Q: What are the two sequences?

A: The target, a bacterial nuclear transport factor 2 family protein: MRTLIVFLFILFTIIQNSFAQNNAGIERAALDYIEGFYEGDTTKIKRSIHPDLSKFGYGRDKKTKKYKKGNSMSYDKAIDFAREVANNPKWAAPKDAVKKIEILDVQDKIACVKLTLYWGIDYLLMTKNDNKWMITKVLWQSVD

The starting nanobody: EVQLVESGGGLVQAGGSLRLSCVASGINIIDMILAWYRQPPGNERDWVATIFFGKENYADSVKGRFTVSRDNAKNTLYLQMNSLEPEDTATYYCWDFFNKIWGQGTLVTVSS

The predicted pose of the binder on its target:
């Protein structure tokens, strides 16, 4: 009985450590995404966003309260965005801009994350390749 | 293709007001990073104002006098210019960050 209890405890701690490592990798990638766009860091964009990125969303008009589909953003446009922010520091997000990360679900190879950002809400779909979490899909909505 | 067309420039006396328009086609401005620049005669283009993710930023020289806004239904960016000074004399341009496209410009002349 004592040997079985010790084995079950060891197995539980191994499982908890694996979840903690996945969550840390997911959070690092999500934070790289946020900081890459906020501060104009192309290195953080390249290491957090999968080259097959599909990103689009909906902007809400402040006066009419109606949504309009925004422009799509590819991987290359995401890098261009970060580069232009780097070259134009006045475009950087405010120093205290919100960076809230909520992991909604984690599986072995995929994850879903909600971001609350200075500009709105981003839903991320992430995949794990070669032990690295990367963002493949973004669906967003914002207020104008 | 993506195009930006500025309008609303003209001759105005110091202390007066003008509203510039930038009509976009080929893109939706609702989620764009758009900016106003100005080029005084014989000088380089200077940044004036940006709309970026729902936030407005202004050059120090125009804060409190100029207001950037947009009408998403008309796909149009505006620059409301109040308390104009002779130093505001320039050709004003709209800039699209993602496509790296300038408009043709609209001339504003502020006389004493």
């Amino acid at each position: 009985m004592r040997t079985l209890i010790v084995f079950l405890f060891i197995l539980f701690t191994i499982i908890q450590n694996s979840f903690a490592q996945n969550n840390a990798g997911i959070e690092r990638a999500a934070l790289d995404y946020i900081e890459g766009f906020y501060e104009g860091d192309t290195t953080k964009i390249k290491r957090s966003i999968h080259p097959d990125l599909s990103k689009f969303g909906y902007g809400r008009d402040k006066k009419t309260k109606k949504y309009k589909k925004g422009n799509s953003m590819s991987y290359d446009k995401a890098i261009d965005f970060a580069r232009e922010v780097a070259n134009n520091p006045k475009w950087a997000a405010p120093k205290d801009a919100v960076k809230k990360i909520e992991i909604l679900d984690v599986q072995d190879k995929i994850a879903c994350v909600k971001l609350t950002l200075y500009w709105g809400i981003d839903y991320l779909l992430m995949t794990k390749n070669d032990n690295k979490w990367m963002i493949t899909k973004v669906l967003w909505q914002s207020v104008d | 293709e993506v195009q930006l067309v500025e309008s609303g420039g003209g001759l105005v006396q110091a202390g007066g007001s003008l509203r510039l328009s930038c009509v976009a086609s080929g893109i939706n401005i609702i989620d764009m990073i758009l900016a106003w620049y100005r080029q005084p005669p014989g000088n380089e283009r200077d940044w004036v104002a940006t709309i970026f993710f729902g936030k407005e930023n202004y050059a120090d020289s125009v804060k409190g006098r100029f207001t950037v806004s947009r009408d998403n239904a008309k796909n149009t960016l505006y620059l409301q210019m109040n308390s104009l000074e002779p130093e505001d004399t320039a050709t004003y341009y709209c800039w699209d960050f993602f496509n790296k496209i300038w408009g043709q410009g609209t001339l504003v002349t502020v006389s004493s």

Numbering runs sequentially along each chain, not by an antibody scheme. Nothing here is measured; all structures and effects on binding are predictions.

Q: Where does the starting binder sit?

A: Its CDR1 lies along target strand and loop residues Gly59, Arg60 and Lys68 to Asn71. All three CDRs meet an aromatic patch formed by the target's helical Phe81 and Trp91 and loop residues Tyr118 and Trp119. Binder Lys100 forms a salt bridge with target Glu84.

Q: Would I regret ordering a mutant with tryptophan in place of Phe52, glutamine in place of Asn57 and methionine in place of Phe97?

A: No, predicted binding improves, so it becomes the reference. In CDR2, the larger Trp52 keeps target Phe81 and Trp119 and trades Trp91 for Tyr118. Gln57 hydrogen-bonds to the backbone of target Lys90, a residue the shorter asparagine only grazed. Met97 in CDR3 keeps the same partners. Extra reach may help, but no edit is isolated.

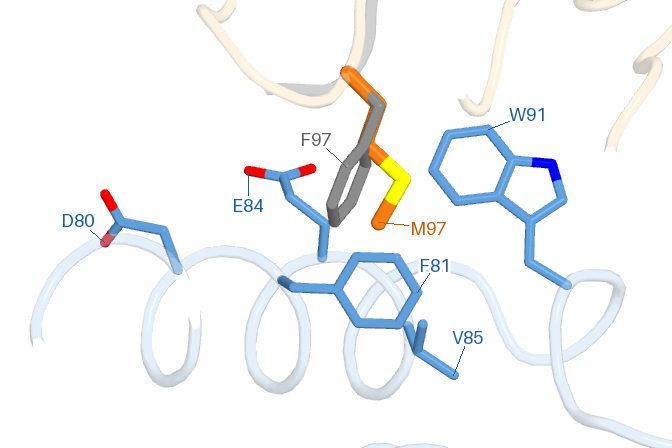
Methionine in place of Phe97 by target Phe81, Glu84 and Trp91, with the old side chain gray, the new orange and target residues blue. The close-ups each come from a single predicted structure, whose polar contacts are dashed; only those that persist from model to model count as bonds in the text.

Q: Do asparagine in place of Ile33, lysine in place of Gln57 and leucine in place of Phe98 strengthen binding?

A: Yes, predicted binding is much stronger, making this the reference. Asn33 in CDR1 adds target Trp91 to its Phe81 contact. Lys57 bonds to the target backbone at Ala92 as well as Lys90, plausibly because its amine suits exposed carbonyls. Leu98 in CDR3 keeps target Lys77 and exchanges Met73 for Asp80 and Phe81.

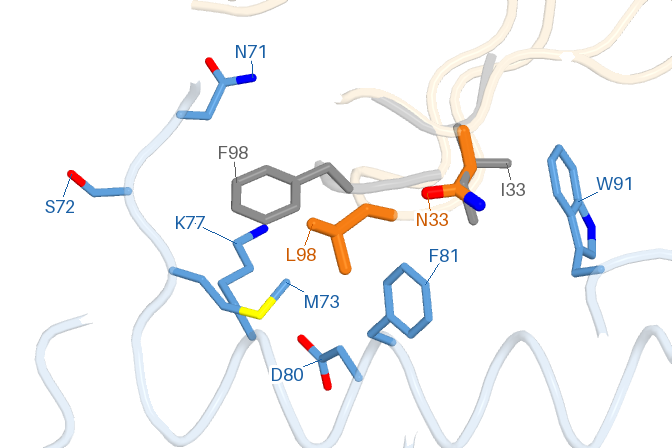
Leucine in place of Phe98 and asparagine in place of Ile33, with target Lys77, Asp80, Phe81 and Trp91.

Q: What is expected of tyrosine in place of Asn28 with glutamate in place of Ile30?

A: Binding is likely far weaker than the reference's. The binder shifts, and Tyr28 lacks asparagine's hydrogen bond to the target's Lys69 backbone. Glu30 leaves target Gly59 and Lys68 and takes over the Asn71 bonds from binder Asp31, suggesting that CDR1 is pulled out of position.

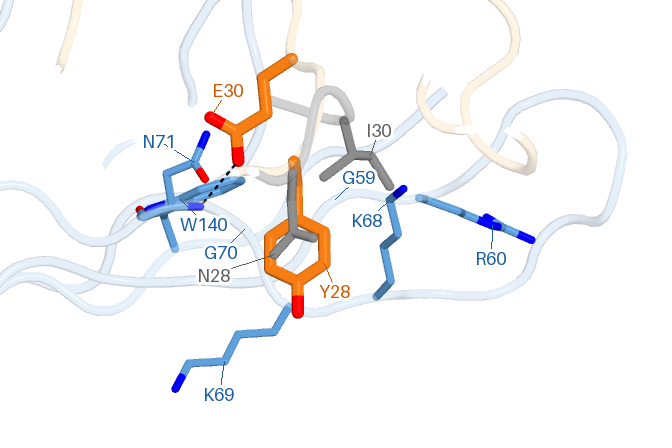
Glutamate in place of Ile30 and tyrosine in place of Asn28, with target Gly59 and Lys68 to Asn71.

Q: Would I regret arginine in place of Leu34, leucine in place of Ile51 and arginine in place of Asn99?

A: Probably; predicted binding gets much worse. In CDR3, a hydrogen bond from Asn99 to target Lys77 gives way to two neighbouring positive charges. Positions 34 and 51 have little or no target contact, but Leu34 typically points into a nanobody's core, where arginine could disturb the fold.

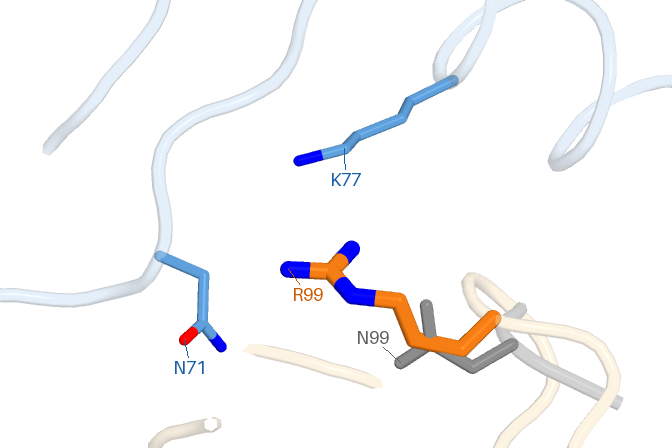
Arginine in place of Asn99, with target Asn71 and Lys77.

Q: Do histidine in place of Ile30, leucine in place of Asp31 and methionine in place of Lys55 strengthen binding?

A: No, predicted binding is far weaker, and the binder cannot be placed reliably, so its new contacts are unknown. Leucine's side chain cannot hydrogen-bond to target Asn71 as aspartate's does, which is one possible cause.

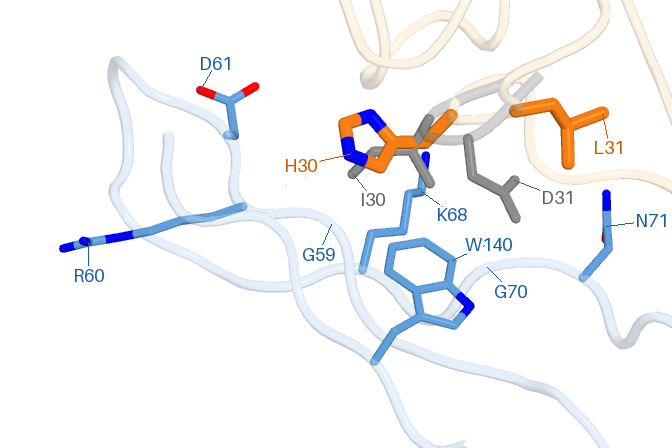
Leucine in place of Asp31 and histidine in place of Ile30, with target Gly59, Lys68, Asn71 and Trp140.

Q: How should glutamine in place of Met32 and asparagine in place of Gly54 compare with the reference?

A: Binding is likely improved, and both edits carry forward. Gln32 turns a glancing contact with target Asn71 into a hydrogen bond, a natural pairing of amides. Asn54 brushes target Val143 and Asp144, where glycine had no lasting contact. Binder Lys55 also gains a bond to the target's Tyr118 backbone.

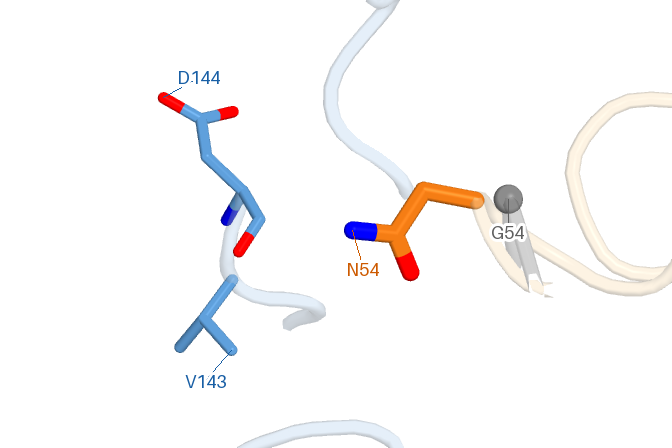
Asparagine in place of Gly54, with target Val143 and Asp144.

Q: Would I regret valine in place of Ile30, histidine in place of Phe53 and methionine in place of Lys55?

A: Probably; predicted binding worsens. Val30 keeps isoleucine's contacts. The smaller, more polar His53 holds target Trp119 and gains Tyr118 but loses Trp140 and Ser142. Met55 reaches target Pro94 while giving up the Tyr118 backbone bond, and binder Trp52 slips off target Phe81 and Trp119.

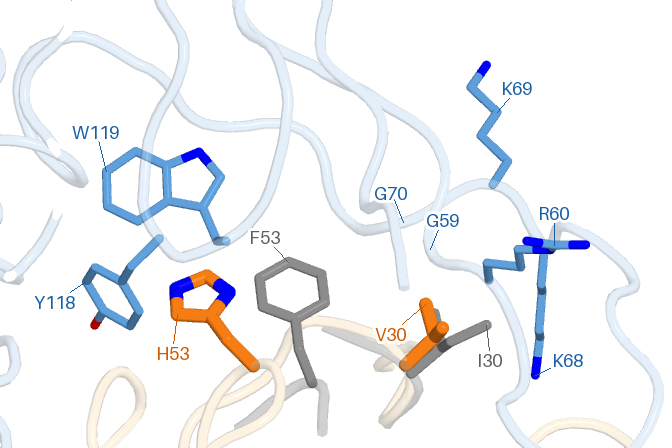
Valine in place of Ile30 and histidine in place of Phe53, with target Gly59, Lys68, Tyr118 and Trp119.

Q: Do valine in place of Ile30, arginine in place of Trp52 and methionine in place of Lys55 strengthen binding?

A: Yes, the model favors this mutant, now the reference. Arg52 still lies against target Phe81 and Tyr118, and adds hydrogen bonds to Tyr118 and the backbones of Phe37, Tyr38 and Trp91. Its flat guanidinium suits a site combining rings and carbonyls. Met55 settles on target Ala92 to Pro94, while Val30 keeps only Gly59. The previous mutant shares those two edits, so the difference lies in having Arg52 and retaining Phe53.

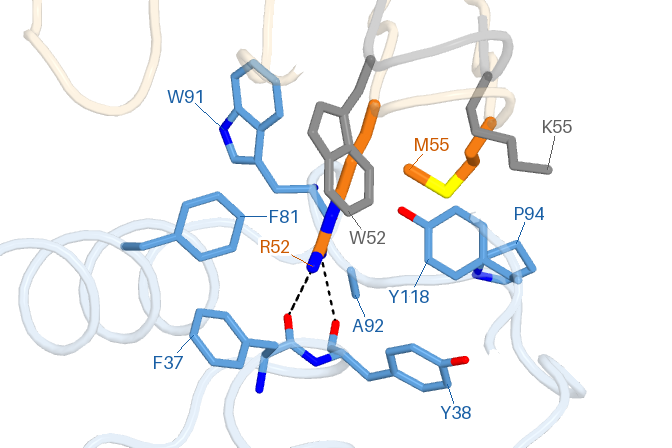
Arginine in place of Trp52 and methionine in place of Lys55, with target Phe37, Tyr38, Trp91, Pro94 and Tyr118.

Q: What is the forecast for tyrosine in place of Asn33, leucine in place of Ile51 and valine in place of Glu56?

A: Binding is likely impaired, and severely. Tyr33 keeps target Phe81 and Trp91 and bonds to Tyr118, but binder Arg52 loses all three backbone partners, perhaps crowded by the ring. Positions 51 and 56 go from faint target contact to nothing steady.

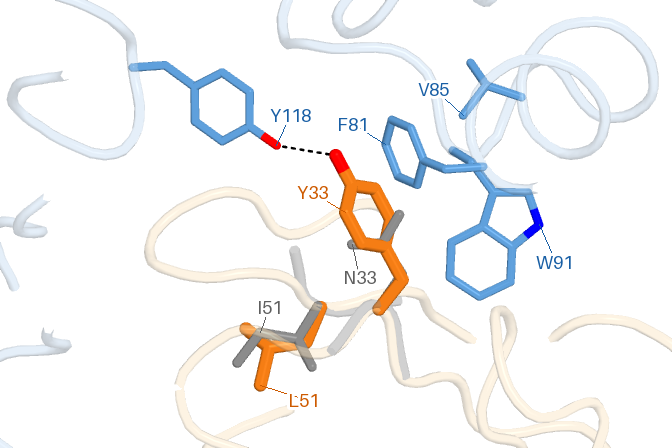
Tyrosine in place of Asn33 and leucine in place of Ile51, with target Phe81, Trp91 and Tyr118.

Q: Would I regret serine in place of Lys57 with proline in place of Met97?

A: Probably; binding is expected to weaken. Serine seems too short for lysine's bonds, which in the reference reach the target backbone at Pro89, Lys90 and Ala92. Pro97 keeps target Glu84 and Trp91 but loses Phe81 and Val85, covering less hydrophobic surface.

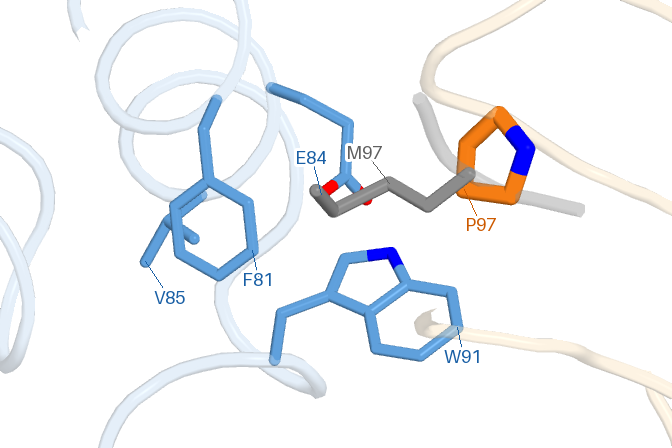
Proline in place of Met97, with target Phe81, Glu84, Val85 and Trp91.

Q: Do phenylalanine in place of Asp31, tryptophan in place of Asn33 and arginine in place of Asn54 strengthen binding?

A: No, computed binding falls steeply. Phe31 turns toward target Gly59 and Ser142, and both it and binder Gln32 lose their hold on target Asn71. Trp33 adds target Val85, but binder Arg52 loses two backbone partners. Arg54 stays against target Asp144. The added bulk apparently fails to repay the lost hydrogen bonds.

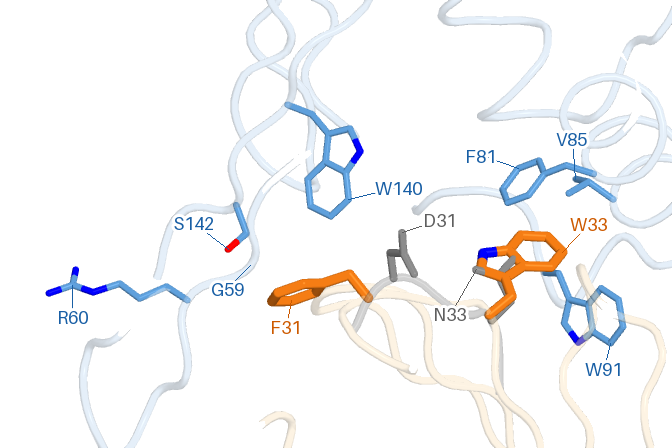
Phenylalanine in place of Asp31 and tryptophan in place of Asn33, with target Gly59, Phe81, Trp91 and Trp140.

Q: What should I expect from methionine in place of Leu34 with leucine in place of Lys57?

A: Binding is likely weaker than the reference's. Position 34 only skims target Trp91 either way. Leu57 has no amine to bond with the target backbone, and binder Met55 leaves target Ala92 and Ala93, suggesting that lysine helps seat CDR2.

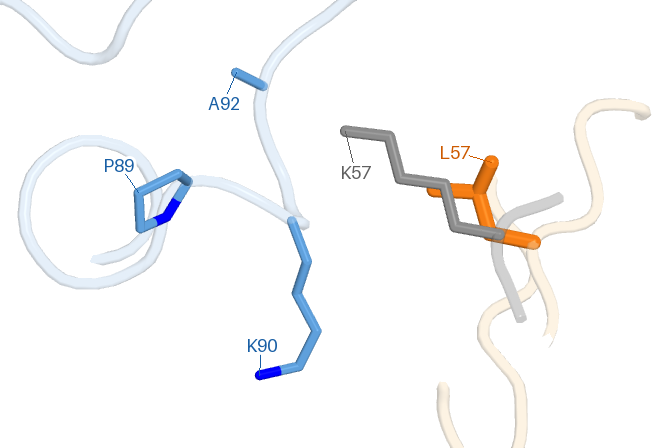
Leucine in place of Lys57, with target Pro89, Lys90 and Ala92.

Q: Would I regret glutamine in place of Asn33, proline in place of Ala35 and arginine in place of Glu56?

A: Probably; predicted binding is far worse. Gln33 bonds to the target's Trp91 backbone but leaves Phe81, while binder Arg52 loses target Phe37 and Tyr38. Pro35 still touches target Trp91, though proline may distort the binder's strand. Arg56 finds no lasting partner.

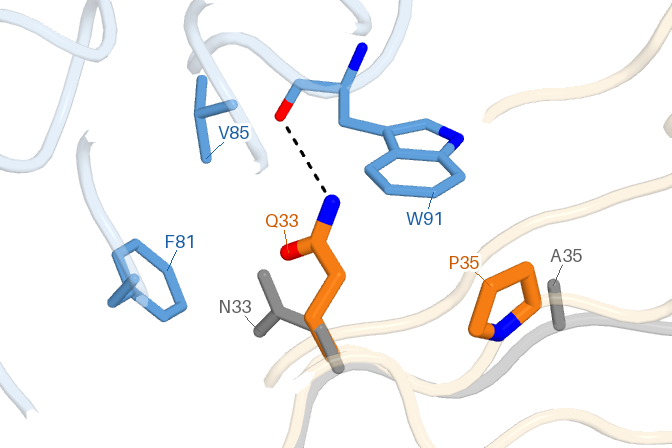
Glutamine in place of Asn33 and proline in place of Ala35, with target Phe81, Val85 and Trp91.

Q: Do tyrosine in place of Ala35, leucine in place of Thr50 and threonine in place of Lys57 strengthen binding?

A: No, modelled binding weakens. Tyr35 and Leu50 both meet target Trp91, as their smaller predecessors did, but binder Asn33 loses it, possibly through crowding. Thr57 forfeits lysine's backbone bonds, and binder Arg52 again loses target Phe37 and Tyr38.

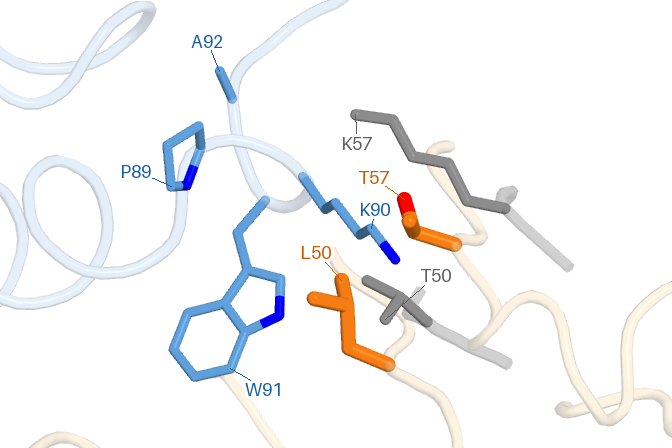
Threonine in place of Lys57 and leucine in place of Thr50, with target Pro89 to Ala92.

Q: How are lysine in place of Ile27 and leucine in place of Asn54 expected to fare?

A: Binding is likely impaired. Lys27 presses closer to target Asn71, and binder Gln32 loses its hydrogen bond there. Leu54 still meets target Asp144, whose charge may suit a polar neighbour better.

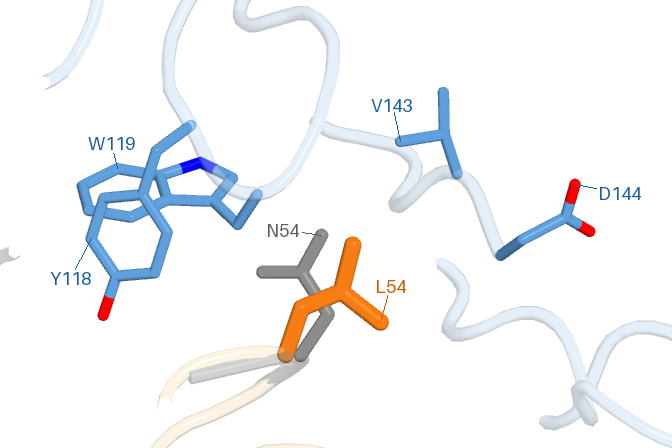
Leucine in place of Asn54, with target Tyr118, Trp119, Val143 and Asp144.

Q: Would I regret serine in place of Asn28 with isoleucine in place of Val30?

A: Not really; predicted binding is about the same, and the reference stands. Ser28 preserves the bonds to target Lys69 and Asn71, trading contact with Lys68 for Gly70. Ile30 rests on target Gly59 as valine does.

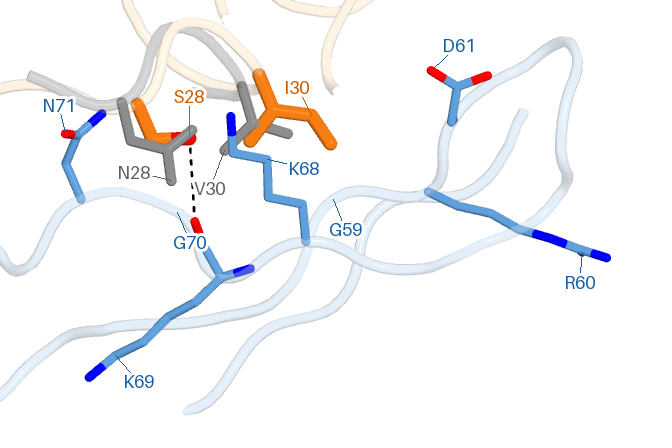
Serine in place of Asn28 and isoleucine in place of Val30, with target Gly59 and Lys68 to Asn71.

Q: Which design is best overall?

A: The mutant that introduced Arg52, predicted to bind far better than the start, with a confidently modelled interface: EVQLVESGGGLVQAGGSLRLSCVASGINIVDQNLAWYRQPPGNERDWVATIRFNMEKYADSVKGRFTVSRDNAKNTLYLQMNSLEPEDTATYYCWDMLNKIWGQGTLVTVSS

It carries the edits Val30, Gln32, Asn33, Arg52, Asn54, Met55, Lys57, Met97 and Leu98.

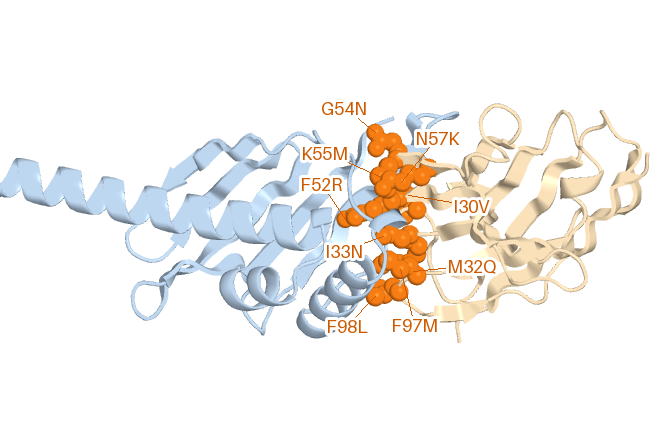
The final complex, target pale blue and binder pale orange, with side chains that differ from the start as orange spheres.

Q: What does this target want from a binder?

A: Edits came in groups, so each preference is an inference. In CDR1, the predictions favor a small polar residue at 28, valine or isoleucine at 30, and Asp31 and Gln32 bonding to target Asn71. In CDR2, they favor Arg52 and Lys57 reaching the target backbone, Phe53 against target Trp119 and Trp140, and Met55 by target Pro94. Around target Phe81 and Trp91, they favor compact Asn33 and hydrophobic Met97 and Leu98, with Lys100 pairing with target Glu84 nearby.

They disfavor mutants that enlarge Asn33, make position 31 hydrophobic, replace Lys57 with a shorter uncharged residue, introduce proline at 35 or 97, or put arginine at 34 and 99. Above all, they favor preserving the hydrogen bonds of binder Asp31, Arg52 and Lys57 over adding bulk.